# Reshaping a minibinder against threonylcarbamoyl-AMP synthase

Target, bacterial threonylcarbamoyl-AMP synthase (possibly a single domain): MILGGGILAYPTESVFGLGCDPLNPQAVFRLLRLKQRPVSKGLILIASDFNQLQPFIDQLPSQQLEPVIQSWPGPHTWVLPAAPTLPFWLRGDHSGIAVRVTNHPLAAALCRASGRPLVSTSANRSNHPPARNALQVRLCCGGEIDMILHGATQGLAQPTSIRDALTGIILRS

Starting binder, 75 residues: MEKYEREVREYLRWLRAEGEVDSEEARELEEALIEYLEPRIKLMEGGTPEERARYEAEIRRLDGELRRLFRRIRR

Here is the predicted structure of the unmutated complex.
């Protein structure tokens, strides 16, 4: 499903996400159309462990990387330097890539099963609240995605935080 | 290759219809994105280490061109 270019919805720490194979431009551009979002905004990658992310990121000094690794698995998204060959559709017009090692067991299992990180973006249309359950996903996006995985979110009231790993600056709290 | 190009074209058609880019901007993005796809697809298909290095270098060059194009289109 995922490696064949499918779009799926799945629960995460806070809301349902929409995910696809980050290396498949057909899937990614379908997802961007669904979201009604410019490619310039970039996308978040989630992974089951840091090793999955390494091909997508560039070098970062150990001092700056240590807090990132120590926060994971967890509901903490970090912007890391993007690998030079990262597909532009993942980072948009930014120099970095937003990544997270998720502690949601279903989301992590999806990443392990696919063998790579997944695109993760909130399950909503532009400027609408993200879906927090499978029914809300179906109402928002059901005709345009290939699968909805049932499960509960972990109840985090707000979307995951986003911090820049190089500067430490909080980009979203 | 053809299915990837089709999806890029559909995305840009939508983007133009929404007013995010004009017709000239859409044409420029289409050309740049289609050109970028070729070495990307070849890299996905594999190759010798030398071939992969060539594709990666071409991807880096075309990525730079795309960045400049997006910055010129944005205010």
């Amino acid at each position: 499903m995922i490696l064949g270019g499918g779009i799926l919805a799945y629960p995460t720490e806070s809301v349902f996400g929409l995910g696809c194979d980050p290396l498949n431009p057909q899937a990614v551009f379908r997802l961007l159309r669904l979201k009604q979002r410019p490619v310039s905004k970039g996308l978040i990658l989630i992974a089951s462990d840091f090793n999955q992310l390494q091909p997508f990121i560039d070098q970062l000094p150990s001092q700056q990387l240590e807090p990132v690794i120590q926060s994971w698995p967890g509901p903490h998204t970090w912007v890391l330097p993007a690998a030079p060959t990262l597909p532009f559709w993942l980072r948009g017009d930014h120099s970095g890539i937003a990544v997270r090692v998720t502690n949601h067991p279903l989301a992590a299992a999806l990443c392990r099963a696919s063998g790579r990180p997944l695109v993760s973006t909130s399950a909503n249309r532009s400027n609408h609240p993200p879906a927090r359950n499978a029914l809300q996903v179906r109402l928002c996006c059901g005709g345009e995605i290939d699968m909805i995985l049932h499960g509960a979110t972990q109840g985090l009231a707000q979307p995951t935080s986003i911090r820049d790993a190089l500067t430490g600056i909080i980009l979203r709290s | 290759m053809e299915k990837y190009e089709r999806e890029v074209r559909e995305y840009l058609r939508w983007l133009r219809a929404e007013g995010e880019v004009d017709s000239e901007e859409a044409r420029e993005l289409e050309e740049a994105l289609i050109e970028y796809l070729e070495p990307r697809i070849k890299l996905m298909e594999g190759g010798t280490p030398e071939e992969r290095a060539r594709y990666e270098a071409e991807i880096r060059r075309l990525d730079g061109e795309l960045r400049r194009l997006f910055r010129r289109i944005r205010r």

The target site combines a largely helical stretch, from Leu23 to Lys41, with a loop-rich stretch, from Pro84 to Ser95. It presents aromatic rings (Phe29, Phe88, Trp89), positive charges (including Arg33 and Arg91) and exposed backbone.

All structures and binding outcomes here are computed predictions, and none has been measured. A script chooses the swaps in the binder, and each variant is compared with the parent, the best design so far.

## Variant 1

Q: What comes of changing tryptophan 14 to methionine and leucine 15 to arginine, both in helix 1?

A: The variant scores above the start and becomes the parent. The starting binder cannot be placed reliably on the target, whereas Met14 now rests against target Arg33 and Gln36, and Arg15 against target Pro38. Flexible side chains may suit this polar edge, though neither swap is tested alone.

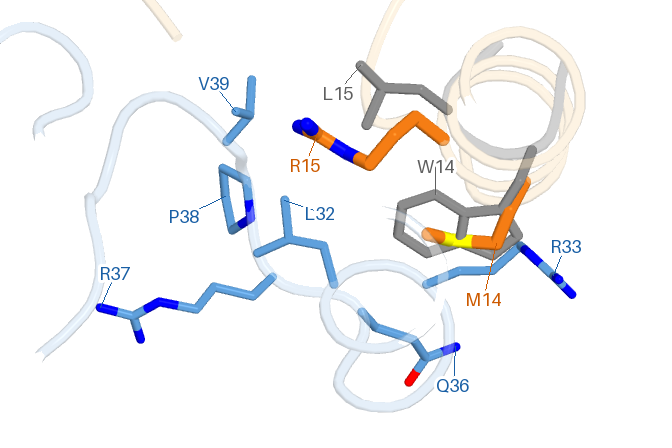
Tryptophan 14 to methionine and leucine 15 to arginine near target Arg33, Gln36 and Pro38, with old side chains gray, new ones orange and target residues blue. Here and below, any dashes link polar atoms that lie close in one sampled model; only those that persist from model to model count as bonds in the text.

## Variant 2

Q: How do tyrosine 4 to leucine, in helix 1, and aspartate 63 to asparagine, in helix 3, fare?

A: They score below the parent. Leu4 still touches target Pro25 and Gln26. Asn63 gives up a salt bridge to target Arg91, and its new hydrogen bonds, including those to the backbone of target Pro84 and Leu86, may not repay that loss.

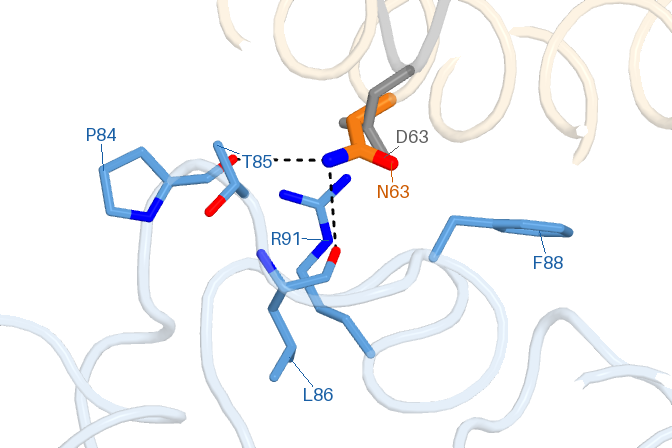
Aspartate 63 to asparagine beside target Pro84, Leu86 and Arg91.

## Variant 3

Q: What about arginine 15 to valine with tyrosine 36 to phenylalanine, in helix 2?

A: This pair scores far below the parent, with no dependable placement. In the parent, Arg15 touches target Pro38 and Tyr36 hydrogen-bonds to the backbone of target Phe88. Valine has less reach and phenylalanine lacks the hydroxyl, so either could be responsible.

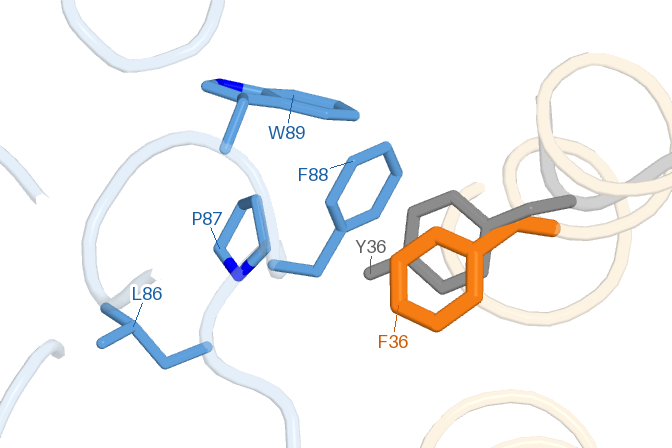
Tyrosine 36 to phenylalanine beside target Phe88 and Trp89.

## Variant 4

Q: What happens with arginine 15 to alanine and arginine 67 to aspartate, in helix 3?

A: The result scores below the parent, and its position on the target is uncertain. Binder Arg67 sits near the like-charged target Arg91, so an acid might seem favorable. Any such benefit does not show when the binder's side chain against target Pro38 is also cut short.

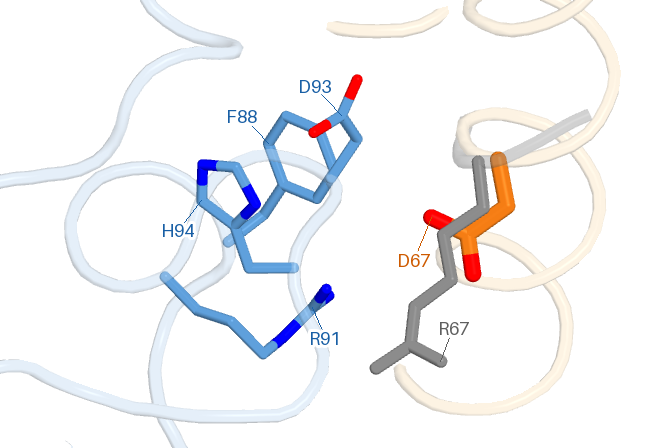
Arginine 67 to aspartate, laid onto the parent's pose, near target Arg91 and Asp93.

## Variant 5

Q: Where do leucine 33 to methionine and leucine 37 to isoleucine, both in helix 2, lead?

A: The variant scores far above the parent, and both swaps carry forward. Leu33 touched target Phe29, while Met33 spans target Phe29 and Phe88. Ile37 keeps target Trp89 but leaves Pro25. Binder Phe70 gains target Gly92 and Asp93, although binder Tyr11 loses a hydrogen bond. Pliable methionine may fit better between the rings, but the credit belongs to the pair.

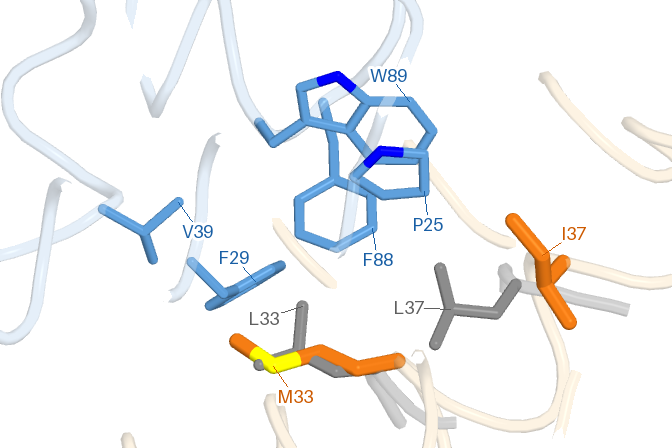
Leucine 33 to methionine and leucine 37 to isoleucine among target Phe29, Phe88 and Trp89.

## Variant 6

Q: What follows from glutamate 7 to aspartate, in helix 1, and phenylalanine 70 to serine, in helix 3?

A: Together they score far below the parent and leave no convincing complex. Glu7 had formed a salt bridge with target Arg33, and Phe70 had covered target Val39, Ser40, Gly92 and Asp93. The shorter acid may not reach, and serine probably leaves that surface bare.

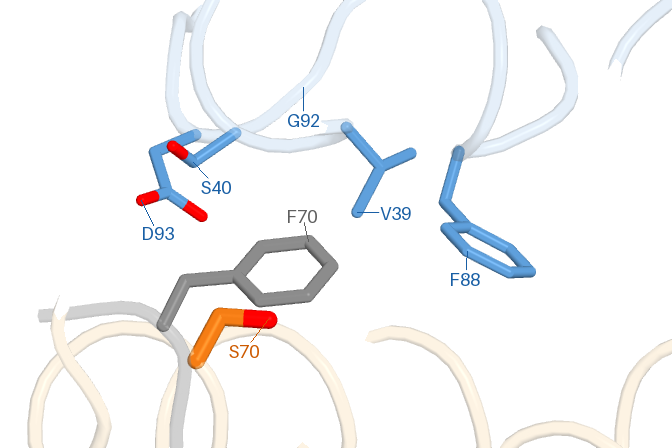
Phenylalanine 70 to serine near target Val39, Ser40, Gly92 and Asp93.

## Variant 7

Q: How does the binder take glutamate 7 to methionine and arginine 15 to asparagine?

A: It scores far below the parent. Met7 lies against target Pro25, Gln26 and Phe29 but has no charge to pair with Arg33. Asn15 leaves target Pro38 and only grazes Gln36 and Arg37. New contacts along binder helix 2 apparently do not compensate.

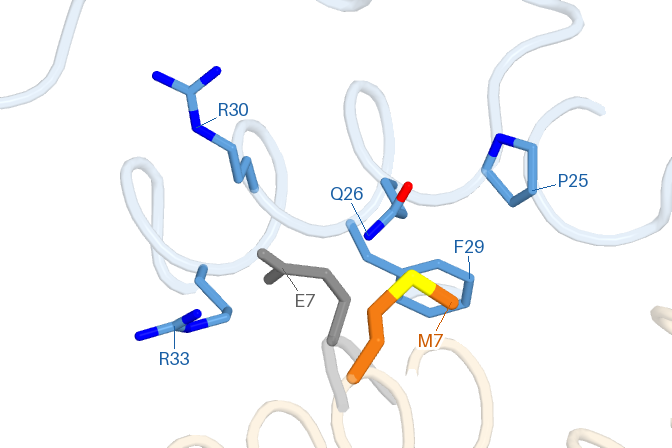
Glutamate 7 to methionine near target Gln26, Phe29 and Arg33.

## Variant 8

Q: What is the effect of methionine 33 to phenylalanine and tyrosine 36 to phenylalanine?

A: The design scores far below the parent. Phe33 adds a contact with target Val39, but Phe36 loses both target Trp89 and the hydrogen bond to target Phe88's backbone. As in variant 3, the missing hydroxyl is a suspect, though a rigid ring at binder position 33 could also cost something.

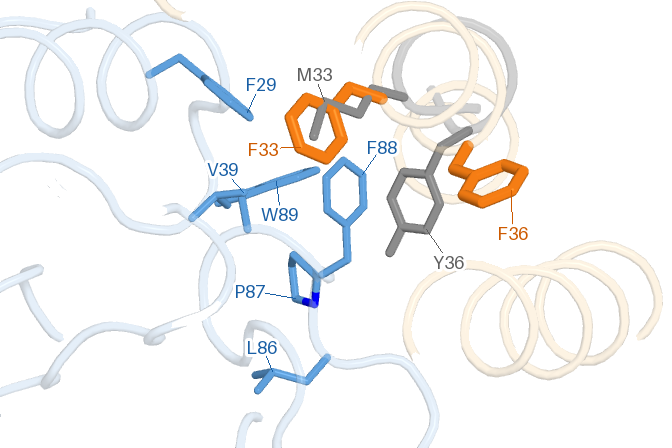
Methionine 33 to phenylalanine and tyrosine 36 to phenylalanine among target Phe29, Phe88 and Trp89.

## Variant 9

Q: And glutamate 7 to tyrosine with arginine 15 to alanine?

A: These score far below the parent. Tyr7 stays against target Gln26 and Arg30 without the salt bridge to Arg33, and Ala15 makes no lasting contact. Binder Glu10 also slips off target Arg33, suggesting that this arginine is left poorly partnered.

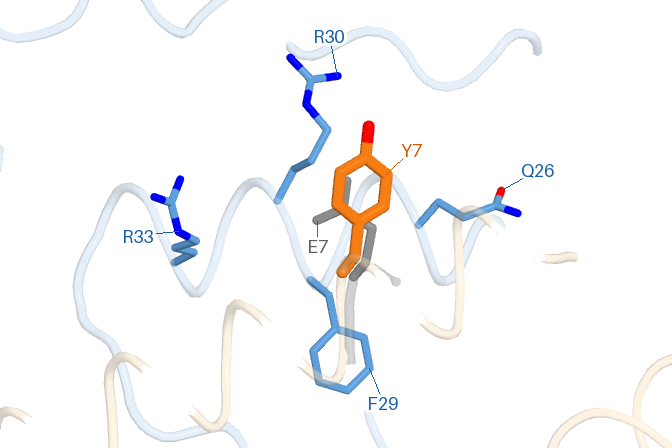
Glutamate 7 to tyrosine near target Gln26, Arg30 and Arg33.

## Variant 10

Q: What do methionine 33 to valine and arginine 74 to tryptophan, in the binder's tail, do?

A: They score far below the parent. Val33 still touches target Phe29 and Phe88, while Trp74 loses the arginine's faint contact with target Ser40 and Asp93. Binder Phe70 withdraws from target Gly92 and Asp93. Short, branched valine may alter the seating, but with gains elsewhere, the contacts do not clearly explain the drop.

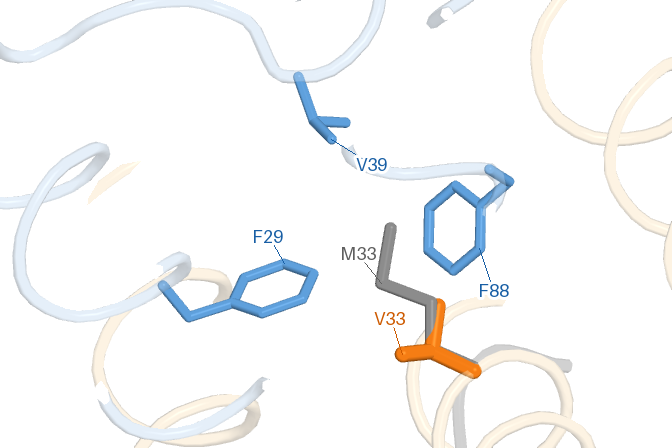
Methionine 33 to valine near target Phe29, Val39 and Phe88.

## Variant 11

Q: How do glutamate 7 to aspartate and methionine 33 to leucine compare with the parent?

A: They score far below it, with no reliable placement. Binder Leu33 allowed a defined complex in variant 1, whereas Asp7 also accompanied its loss in variant 6. This hints that pairing with target Arg33 takes glutamate's length as well as its charge.

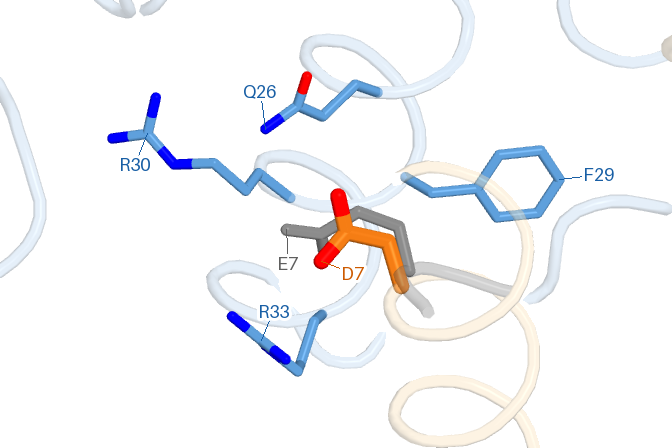
Glutamate 7 to aspartate near target Gln26, Arg30 and Arg33.

## Variant 12

Q: What comes of tyrosine 11 to phenylalanine, in helix 1, and leucine 66 to phenylalanine, in helix 3?

A: The variant scores far below the parent and finds no clear seat. Tyr11 had nestled among target Phe29, Leu32, Arg33 and Val39, hydrogen-bonding to Val39's backbone, and Leu66 had touched target Phe88. Either the lost hydroxyl or crowding by the added ring could explain it.

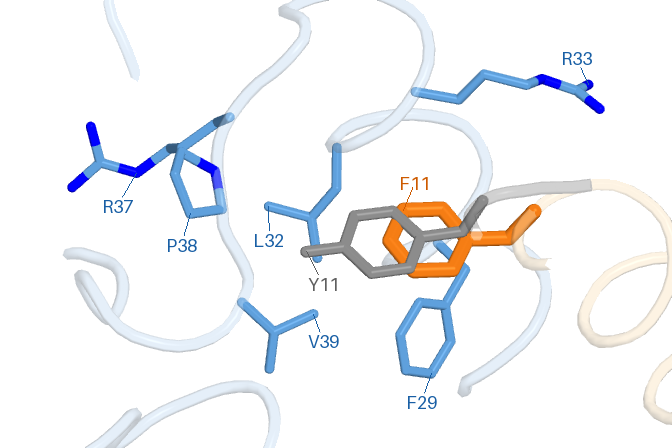
Tyrosine 11 to phenylalanine among target Phe29, Leu32, Arg33 and Val39.

## Variant 13

Q: What if tyrosine 11 to phenylalanine comes with lysine 42 to arginine, in helix 2?

A: Again the design scores far below the parent and cannot be placed with confidence. Binder Lys42 has no persistent target contact, and arginine preserves its charge. That points more strongly to binder Tyr11's hydroxyl, and its bond to target Val39, as the important loss.

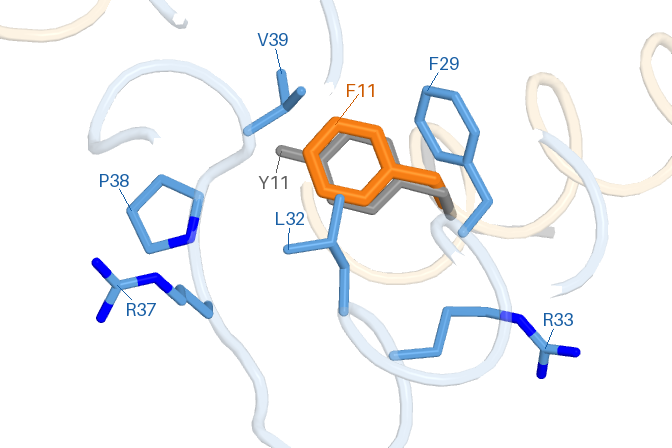
Tyrosine 11 to phenylalanine, laid onto the parent's pose, near target Arg37 and Val39.

## Variant 14

Q: Where do glutamate 18 to aspartate, in helix 1, and isoleucine 37 to glutamate lead?

A: The pair scores far below the parent, and the binder sits differently. Asp18 loses the hydrogen bond to target Gln36. Glu37 touches target Pro87, Phe88 and Trp89 and bonds to Phe88's backbone, but a charge is probably costly where isoleucine met an aromatic ring.

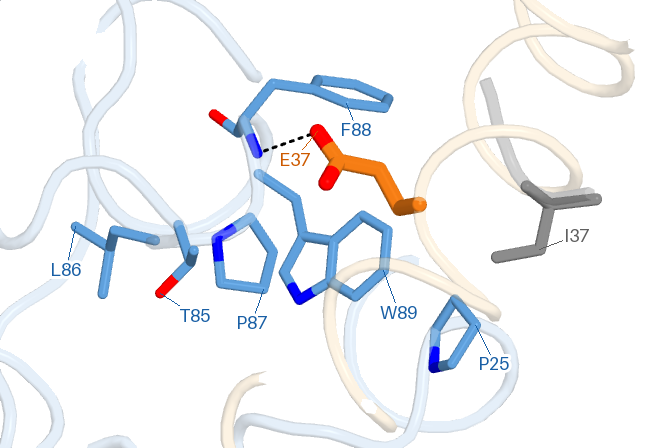
Isoleucine 37 to glutamate near target Pro87, Phe88 and Trp89.

## Variant 15

Q: What happens with arginine 40 to glutamine, in helix 2, and tyrosine 55 to tryptophan, in helix 3?

A: This variant scores above the parent and replaces it. Gln40 keeps the arginine's hydrogen bond to target Thr85's backbone and its contacts with Pro87 and Trp89. Neither ring at binder position 55 steadily touches the target. Binder Tyr11 and Tyr36 gain hydrogen bonds to the backbone of target Arg37 and Leu86, respectively, so the benefit may be indirect and could come from either swap.

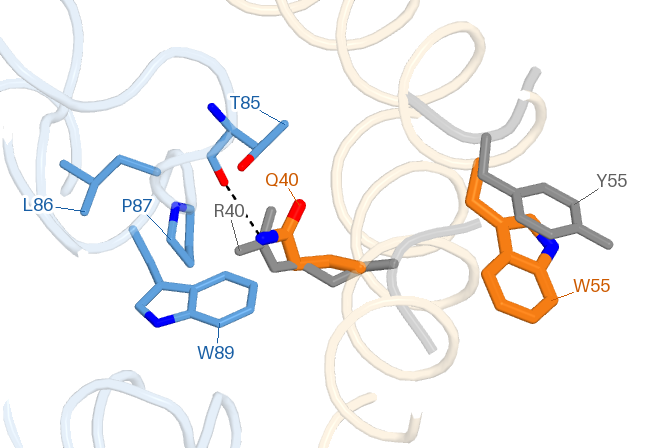
Arginine 40 to glutamine and tyrosine 55 to tryptophan, with target Thr85, Pro87 and Trp89.

## Variant 16

Q: How do lysine 3 to methionine, in helix 1, and isoleucine 41 to valine, in helix 2, fare?

A: They score about level with the parent, which stays. Met3 touches target Gln26 as lysine did, and Val41, like isoleucine, only brushes target Pro25. Both positions seem to tolerate these swaps.

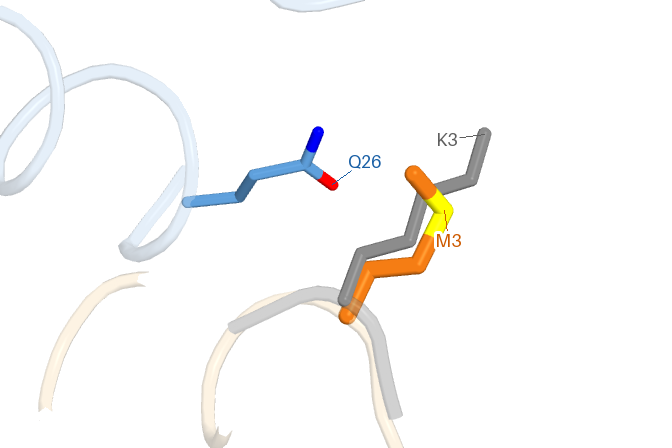
Lysine 3 to methionine beside target Gln26.

## Variant 17

Q: What about methionine 44 to aspartate, in helix 2, with arginine 67 to aspartate?

A: The result scores far below the parent, without a trustworthy placement. Met44 had rested on target Leu23 and Trp89, a greasy setting for an acid. Arg67 had hydrogen-bonded to the backbone of target Asp93 and His94, which may outweigh repulsion from target Arg91. Either swap could be at fault.

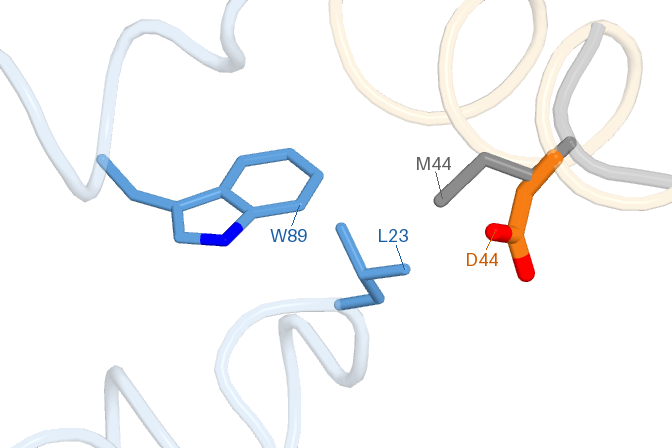
Methionine 44 to aspartate, laid onto the parent's pose, near target Leu23 and Trp89.

## Variant 18

Q: What follows from lysine 3 to glutamine and glutamate 56 to glutamine, in helix 3?

A: The variant scores about even with the parent and is not kept. Gln3 retains target Gln26, while Gln56 loosens its contact with target Thr85. Binder Leu43 also leaves Thr85, and binder Tyr36 loses its bond to target Leu86, suggesting that these contacts contribute little.

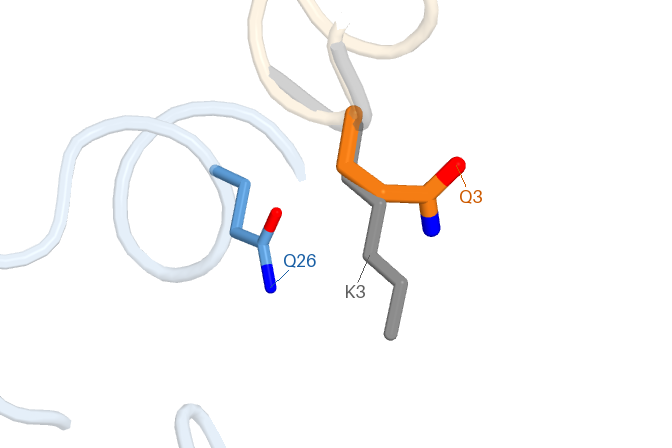
Lysine 3 to glutamine beside target Gln26.

## What the target wants

The best design is variant 15, which also carries the swaps of variants 1 and 5. It scores far above the start and has a confidently predicted interface.

Final sequence: MEKYEREVREYLRMRRAEGEVDSEEARELEEAMIEYIEPQIKLMEGGTPEERARWEAEIRRLDGELRRLFRRIRR

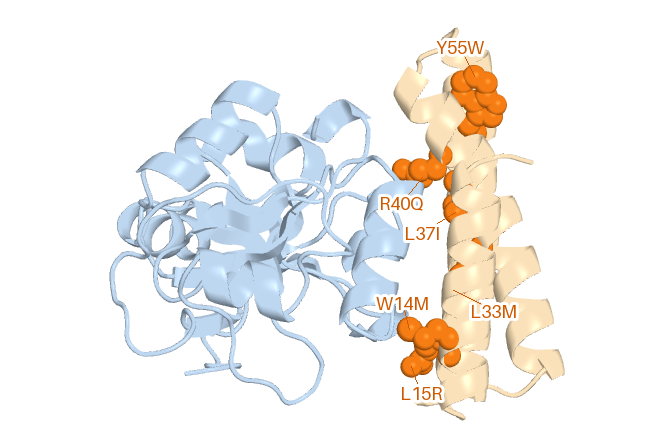
The final complex, with the target pale blue, the binder pale orange and side chains that differ from the start as orange spheres.

Because swaps come in pairs, the preferences of single positions are inferences. On binder helix 1, the predictions favor glutamate at 7 to pair with target Arg33, tyrosine at 11 to bond with the target backbone, and long side chains at 14, 15 and 18 to reach target Gln36 and Pro38.

On helix 2, they favor Met33, Ile37 and Met44 as nonpolar partners for target Phe29, Phe88 and Trp89, with binder Tyr36 and Gln40 hydrogen-bonding to the nearby backbone. On helix 3, they favor an acid at 63 for target Arg91, arginine at 67 for the backbone of target Asp93 and His94, and a ring at 70 over target Val39.

The predictions argue against removing the hydroxyl of binder Tyr11 or Tyr36, shortening or neutralizing Glu7, trimming Arg15, and placing acids against target Trp89. Binder positions 3, 41 and 56 appear to leave room for change.